# Nanobody design against an Ignavibacteriota CRISPR-associated protein

The target was a CRISPR-associated protein from an Ignavibacteriota bacterium, possibly a single domain of it.

Target sequence: MLINISNNHSSSWQTNQLEMAINKYESIVDFDFPRIDPILSEDEINEISEDYYIKIIPYFSNADRFNAVHLMAEPTFTFCLVSKLLKKGIEVISSTTKGEIKNTKEEGEIEFVKFRKYSNF

Starting nanobody, numbered sequentially along the chain: QVQLQESGGGLVQAGGSLRLSCVASGRSIGDDWSVWFRQAPGKERKFVAAIQDERTFSAESVKGRFTISRDNAKNTVHLQMNSLKPEDTAVYYCHSLNEPTGAKYWGKGTQVTVSS

Co-folded model of the target and the binder:
Amino acid sequence: MLINISNNHSSSWQTNQLEMAINKYESIVDFDFPRIDPILSEDEINEISEDYYIKIIPYFSNADRFNAVHLMAEPTFTFCLVSKLLKKGIEVISSTTKGEIKNTKEEGEIEFVKFRKYSNF
Amino acid sequence: QVQLQESGGGLVQAGGSLRLSCVASGRSIGDDWSVWFRQAPGKERKFVAAIQDERTFSAESVKGRFTISRDNAKNTVHLQMNSLKPEDTAVYYCHSLNEPTGAKYWGKGTQVTVSS
């Protein structure tokens, strides 16, 4: 199962992105995108990330071949949540894209390339 | 509690057509991600087509040949398969995901065999 936490609901993904995700993870669940208010403190970011972490864990089953979180959000929230997930041994991924910014943002302008893991080296 | 039952598989000649149906019982699947997968012998299960709301997706290998649809009144998902090729030979599985709960269900599969 793949949990999607990004500004793009999986129903809006390009077909190659969706195909790649479903082939590996079989199921996609979209969580509400975290709107991180610029005024929030580090402690408040940690609280929001903890809330997401607690909500994520029940979705994963040992019966699934692969479980991951697709996470593309505000950087300080992202770092906090990735740190909690990686500590639990849960894979976290992002999407990479290619394309030119000169044109409209219609789905054909920016092309999905691959998923990339968040890694500790 | 929720059961998915596929039907419409069989033997067909290359260039022919089949229509698969997946009937759900025990719950409405109208708001679910509904997905057709297929598995050829000795291979991993692969995405074929998906539907959520009115938006549909097809794997590149079946684009323009296969069409997924949903009849919410009958709680049924269909896969219309046209211009069938021997490479389409597989067991076809219906899959449904309820996003709010994360609950997911699999059918038992239906065999499709395309002869040359």

All structures and binding effects described here were computed, not measured, and however plausible they remain predictions.

## 1. A59V

The starting design served as the first reference. Its Ala59, in CDR2, only grazed the target's helical Glu19 and was changed to valine. The predicted effect was strongly negative, and no reliable binding arrangement emerged. The site may have had too little room for a branched side chain.

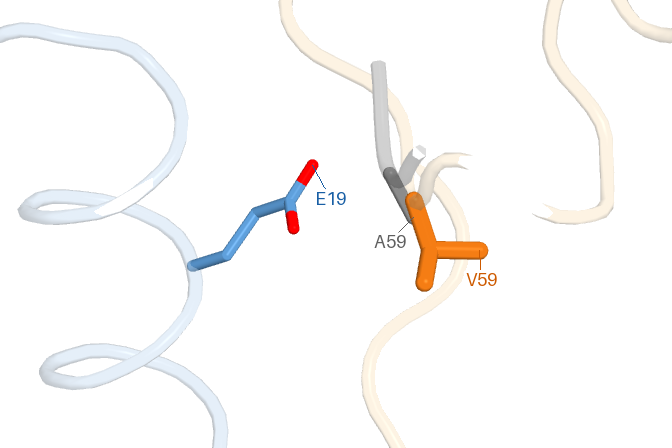
A59V near target Glu19, with the old side chain in gray, the new one in orange and the target in blue. Only one of the repeated predictions is pictured each time, with dashes for its possible hydrogen bonds; the discussion ignores those that don't recur across predictions.

## 2. P100K

Pro100 in CDR3 made a backbone hydrogen bond to the target's Tyr59. The lysine candidate outperformed the reference in silico and took its place.

Lys100 kept that bond, while the binder's Glu99 lost its bond to the backbone of target Asp30. These contacts did not explain the gain, though removing the proline ring may have let the loop settle differently.

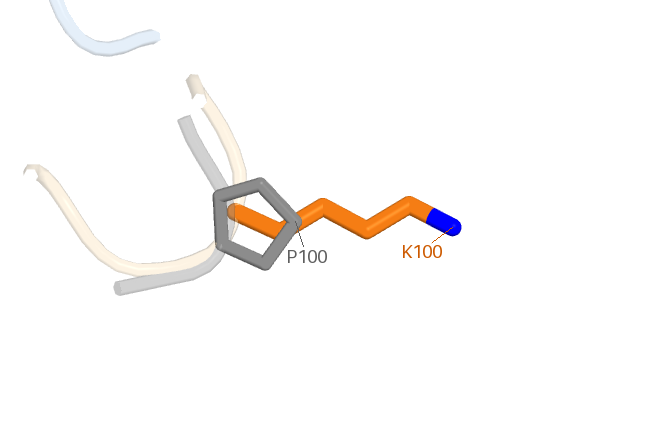
P100K, with no target residue close enough to be drawn.

## 3. T101I

Thr101 in CDR3, which brushed the target's Tyr59, became isoleucine. This change was expected to reduce affinity and was dropped.

Ile101 stayed at the fringe of Tyr59, so its extra hydrophobic surface apparently found little to cover. The binder's Glu99 regained its bond to the target's Asp30 backbone, which evidently did not ensure a better design.

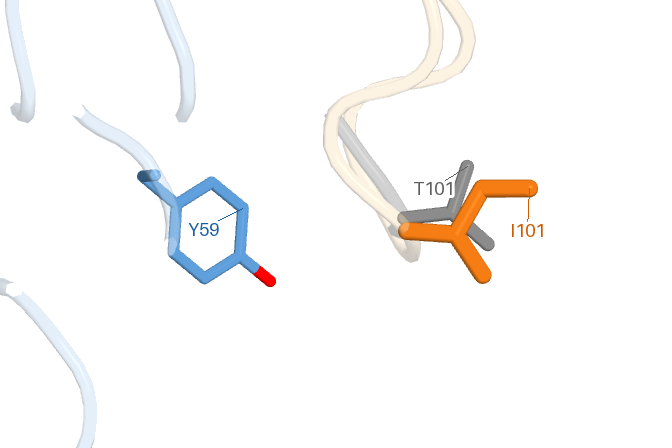
T101I beside target Tyr59.

## 4. K100H

Histidine replaced Lys100, the CDR3 residue whose backbone bonded to target Tyr59. The candidate underperformed in silico, and lysine stayed.

The bond persisted, as it had with proline and lysine, so it could not account for their differences. Lysine's flexibility or more dependable positive charge may have mattered.

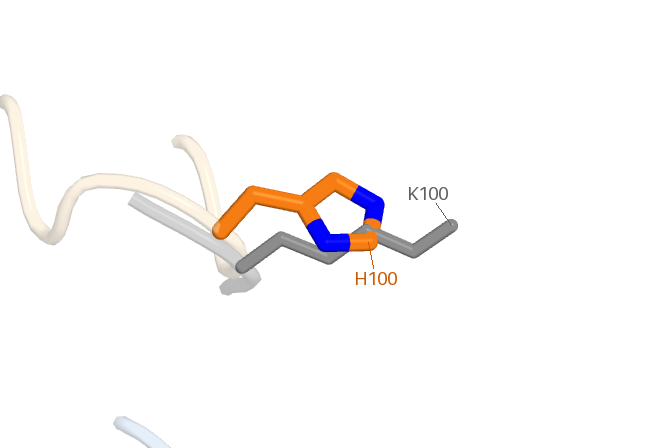
K100H, with no target residue within drawing range.

## 5. T101H

Thr101, in marginal contact with the target's Tyr59, was changed to histidine. The predicted effect was negative. Although an imidazole ring can stack against tyrosine, His101 remained just as peripheral, and the contacts gave no clear reason for the loss.

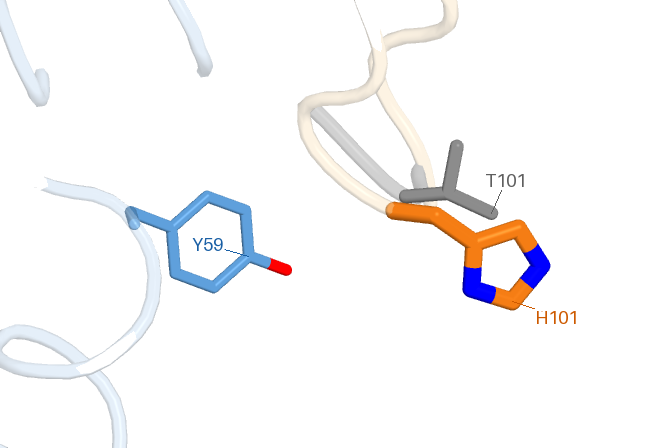
T101H next to target Tyr59.

## 6. S58R

Ser58 in CDR2 lay at the edge of the target's helical Thr15. With arginine there, predicted affinity was essentially unchanged, and the reference was kept. Arg58 also only skimmed Thr15, suggesting that the long, charged side chain was accommodated without finding a partner.

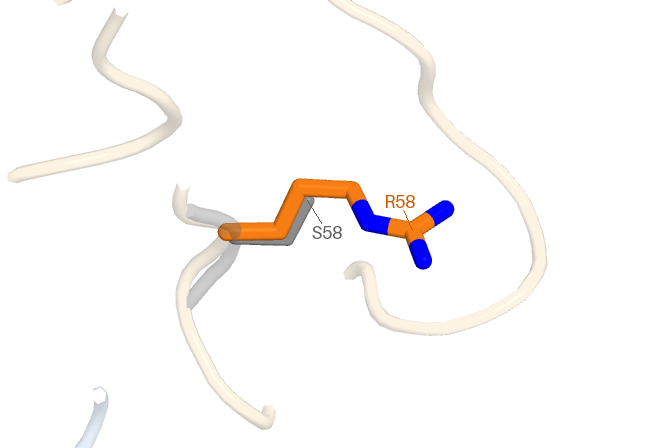
S58R, with no target residue near enough to be shown.

## 7. K104M

Lys104 in CDR3 rested against the target's Met1 and formed a salt bridge with its Asp64. Methionine in this position was expected to reduce affinity sharply.

The complex could not be modelled with confidence. Methionine offers a similarly long, flexible chain but no charge, so losing the salt bridge was the likely cause.

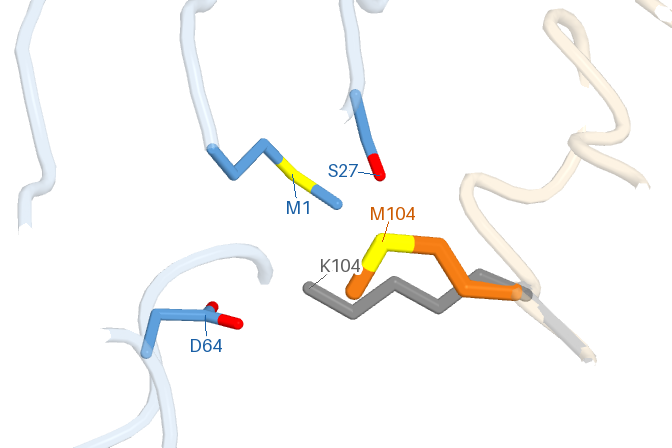
K104M laid onto the reference pose, with target Met1, Ser27 and Asp64.

## 8. F57A

Phe57 in CDR2 covered the target's helical residues Ser11, Thr15 and Leu18. The candidate with alanine underperformed by a wide margin in silico and had no dependable docking position. A methyl group was probably too small to cover this patch, particularly the hydrophobic Leu18.

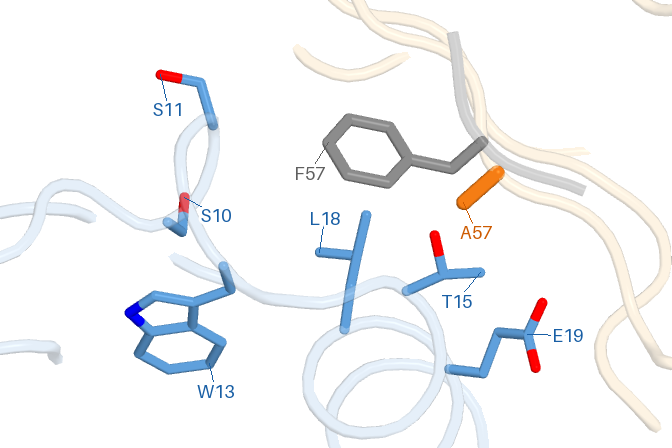
F57A among target Ser10, Ser11, Trp13, Thr15, Leu18 and Glu19.

## 9. T101A

Alanine was substituted for Thr101, which made only glancing contact with target Tyr59. The predicted effect was strongly negative.

Ala101 still grazed Tyr59, leaving the loss unexplained by contacts. Since isoleucine, histidine and alanine all fell short, threonine's combination of branching and a hydroxyl group may have supported the shape of CDR3.

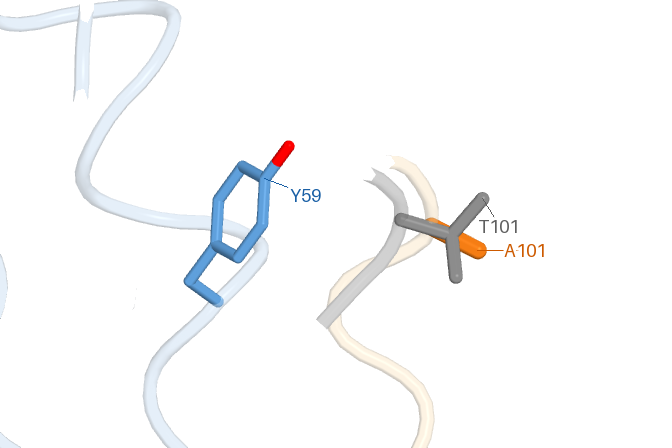
T101A alongside target Tyr59.

## 10. E99L

In the reference, Glu99 of CDR3 hydrogen-bonded to the target's His9 and sat near the like-charged Asp30. It was changed to leucine. The candidate greatly underperformed in silico, with no trustworthy pose.

Any relief from charge repulsion was apparently outweighed. Leucine's side chain cannot hydrogen-bond, and it may have been poorly suited to these polar neighbors.

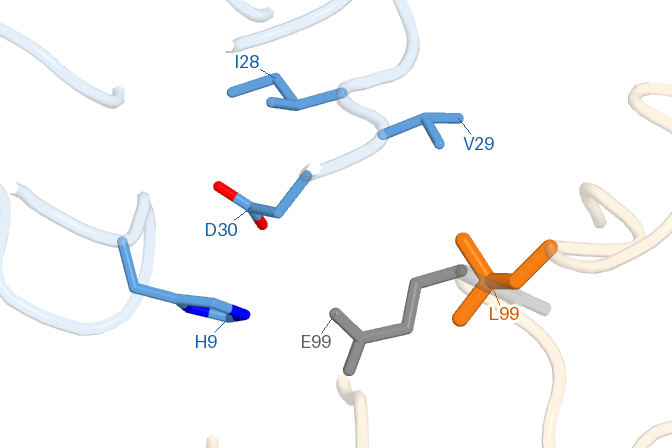
E99L near target His9, Ile28, Val29 and Asp30.

## 11. A59Y

Ala59 in CDR2, only just in reach of target Glu19, became tyrosine. A large reduction in affinity was expected, and the nanobody could not be placed reliably. Together with the valine result, this suggested that the position needed a small residue, whether to fit against the target or to preserve the binder's own structure.

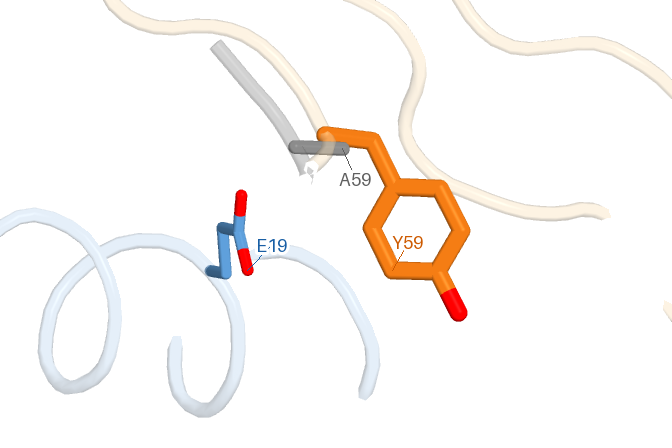
A59Y near target Glu19.

## 12. F57L

Leucine replaced Phe57, whose ring lay over the target's Ser11, Thr15 and Leu18. The predicted effect was positive, and this candidate, carrying P100K + F57L, became the reference.

Leu57 kept Thr15 and Leu18 but traded Ser11 for Glu19. Elsewhere, the binder's Arg55 gained a hydrogen bond to the target's Trp13 backbone, and framework residues Glu44 and Phe47 gained packing against target Arg65 and Asn23, respectively. Binder Trp33 lost contact with target Ser10 and Ser11, and binder Glu60 lost its backbone bond to Glu19.

Leucine probably retained enough hydrophobic bulk to cover Leu18, unlike alanine, while allowing the nanobody to sit a little differently along the helix.

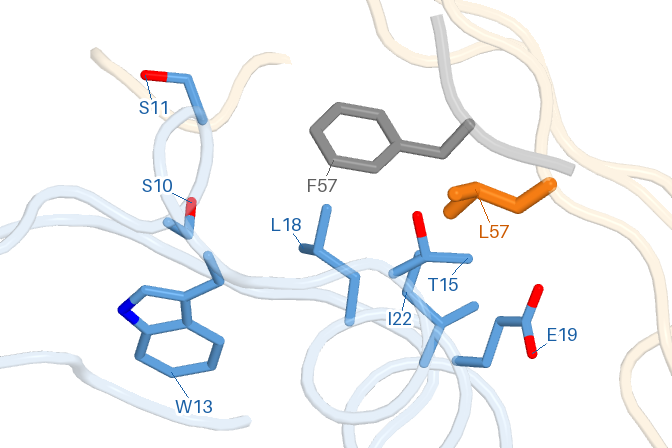
F57L among target Ser10, Ser11, Trp13, Thr15, Leu18, Glu19 and Ile22.

## 13. R55Q

Arg55 in CDR2 hydrogen-bonded to the target's Thr15 and to the backbone of its Ser11 and Trp13. Changing it to glutamine was expected to reduce affinity substantially.

Gln55 made none of those bonds and merely brushed Ser11, Trp13 and Leu18. The binder also lost the bonds from its Ser58 backbone to target Glu19 and from His95 to the target's Glu26 backbone. Arginine's reach and multiple donors probably anchored this end of the interface in a way the shorter amide could not.

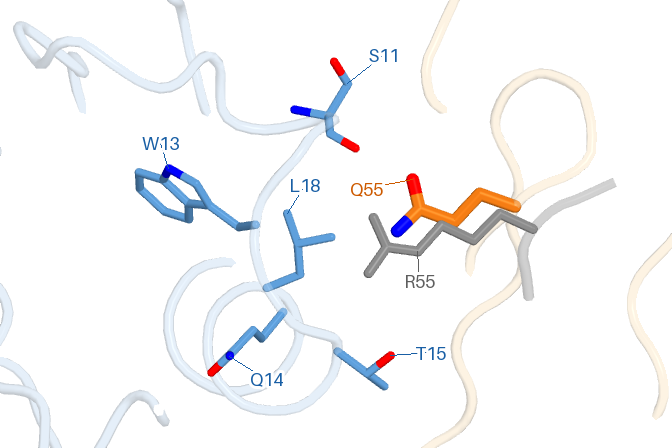
R55Q with target Ser11, Trp13, Gln14, Thr15 and Leu18.

## 14. K104Q

Lys104, the CDR3 residue that packed against target Met1 and paired with Asp64, was changed to glutamine. In silico, the candidate underperformed badly.

Gln104 formed a hydrogen bond to the target's Ser27 in place of both earlier contacts. Neither a polar nor a hydrophobic neutral residue had matched lysine, which strengthened the inference that positive charge near Asp64 mattered.

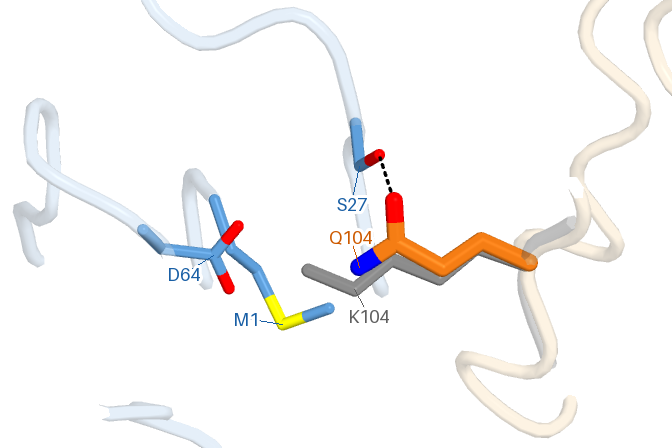
K104Q with target Met1, Ser27 and Asp64.

## 15. G102Q

Gly102 in CDR3 lightly touched the target's Met1, Val29 and Tyr59. Introducing glutamine had a strongly negative predicted effect and left the binding mode uncertain. The added side chain may have crowded those residues, or the loop may have needed backbone angles that glycine adopts most easily.

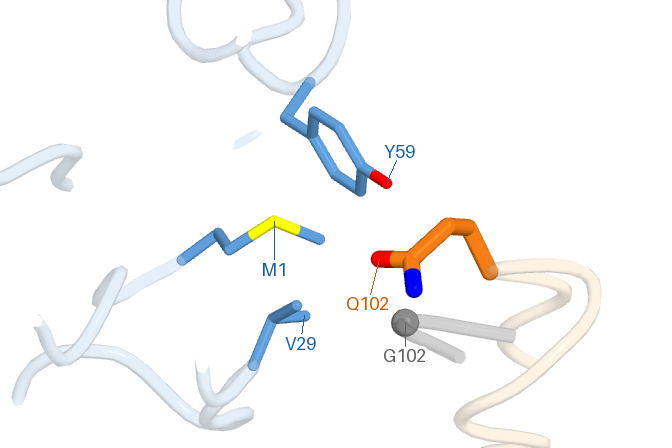
G102Q near target Met1, Val29 and Tyr59.

## 16. L97F

Leu97 in CDR3 lay against the target's strand residues Ser27 and Ile28, and was changed to phenylalanine. This was expected to enhance affinity greatly, and the candidate became the reference, with P100K + F57L retained.

Phe97 kept both contacts and also reached the target's helical Ile22. The binder's Val35 now packed against Ile22 too, and Lys104 against target Ser27, while Glu44 lost its packing with target Arg65. The larger ring probably filled space between helix and strand, joining the two target isoleucines in a better-buried hydrophobic cluster.

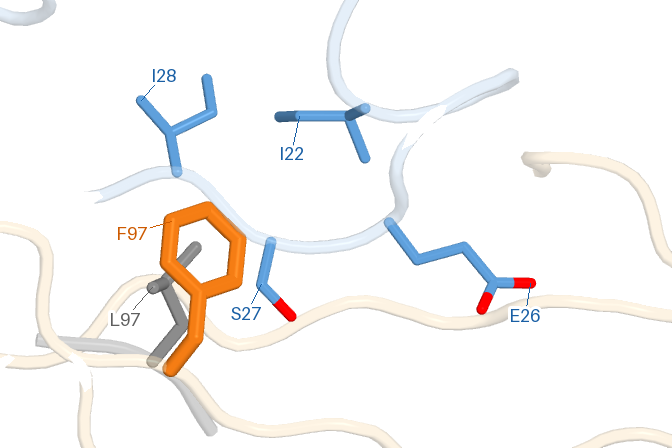
L97F with target Ile22, Glu26, Ser27 and Ile28.

## 17. L57K

Lysine was tried in place of Leu57, which sat on the target's Thr15, Leu18 and Glu19. The predicted effect was markedly negative.

Lys57 packed against Thr15 and hydrogen-bonded to it, but lost Leu18 and Glu19 and made no salt bridge with the latter. The binder's Arg55 lost its own bond to Thr15. The new polar contact was probably poor compensation for uncovering Leu18 and disturbing the arginine.

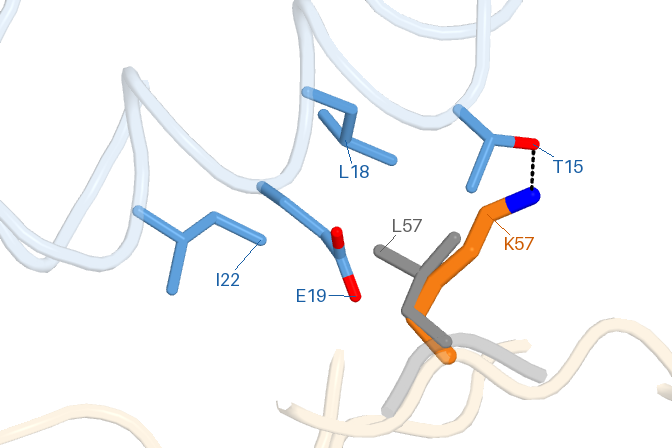
L57K against target Thr15, Leu18, Glu19 and Ile22.

## 18. L57I

Leu57, in contact with target Thr15, Leu18 and Glu19, was changed to its isomer isoleucine. The two performed about equally in silico, and leucine was kept.

Ile57 held Thr15 and Leu18 but not Glu19. Across the variants at this position, hydrophobic coverage of Leu18 seemed to matter more than touching Glu19, with a medium-sized aliphatic residue fitting best.

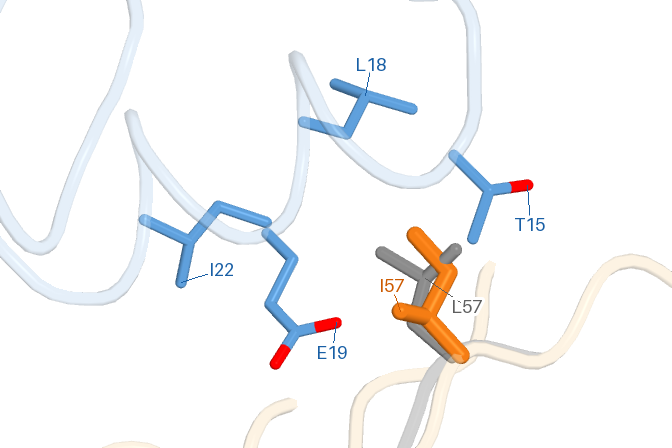
L57I against target Thr15, Leu18, Glu19 and Ile22.

## The final design and what the target favors

The best design carried F57L + L97F + P100K. It far outperformed the starting nanobody in silico, and its interface was predicted with confidence.

Final sequence: QVQLQESGGGLVQAGGSLRLSCVASGRSIGDDWSVWFRQAPGKERKFVAAIQDERTLSAESVKGRFTISRDNAKNTVHLQMNSLKPEDTAVYYCHSFNEKTGAKYWGKGTQVTVSS

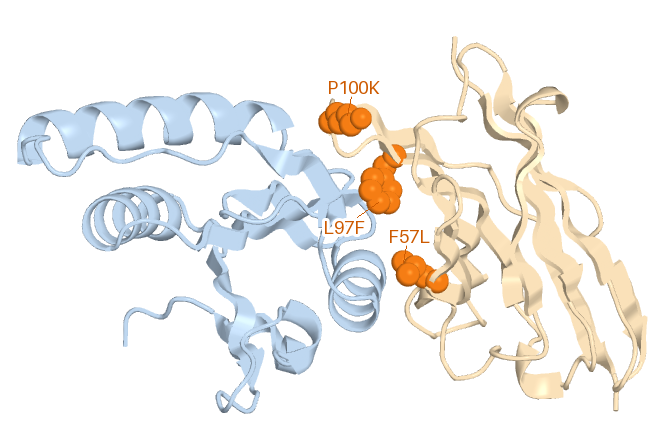
The whole final complex, with the target in pale blue, the binder in pale orange and the side chains that differ from the start as orange spheres.

The predictions favored hydrophobic coverage of the target's Leu18, Ile22 and Ile28. That meant an aromatic ring at binder position 97, spanning helix and strand, and leucine or isoleucine at 57. Binder Trp33, Val35, Phe37, Phe47 and Trp106 completed the packing from target Leu18 to Glu26, though none was varied.

Around this core, the predictions favored specific polar partners: binder Arg55 for the target's Thr15 and nearby backbone, and Lys104 for its Asp64. Glutamate was preferred to leucine at binder position 99, despite the nearby target Asp30. Lysine was the best residue tried at 100, for reasons the contacts did not reveal. The framework salt bridges, from binder Glu44 to target Arg65 and from binder Arg45 to target Glu26, were present in both the starting and final designs but went untested.

The changes to avoid in the binder, according to the predictions, were removing the charge at 55, 99 or 104, placing a tiny or charged residue at 57, enlarging Ala59 or Gly102, and replacing Thr101. Those last three residues scarcely touched the target, yet every change tried there was expected to reduce affinity. Of the lightly contacting positions tested, only 58 tolerated a substitution.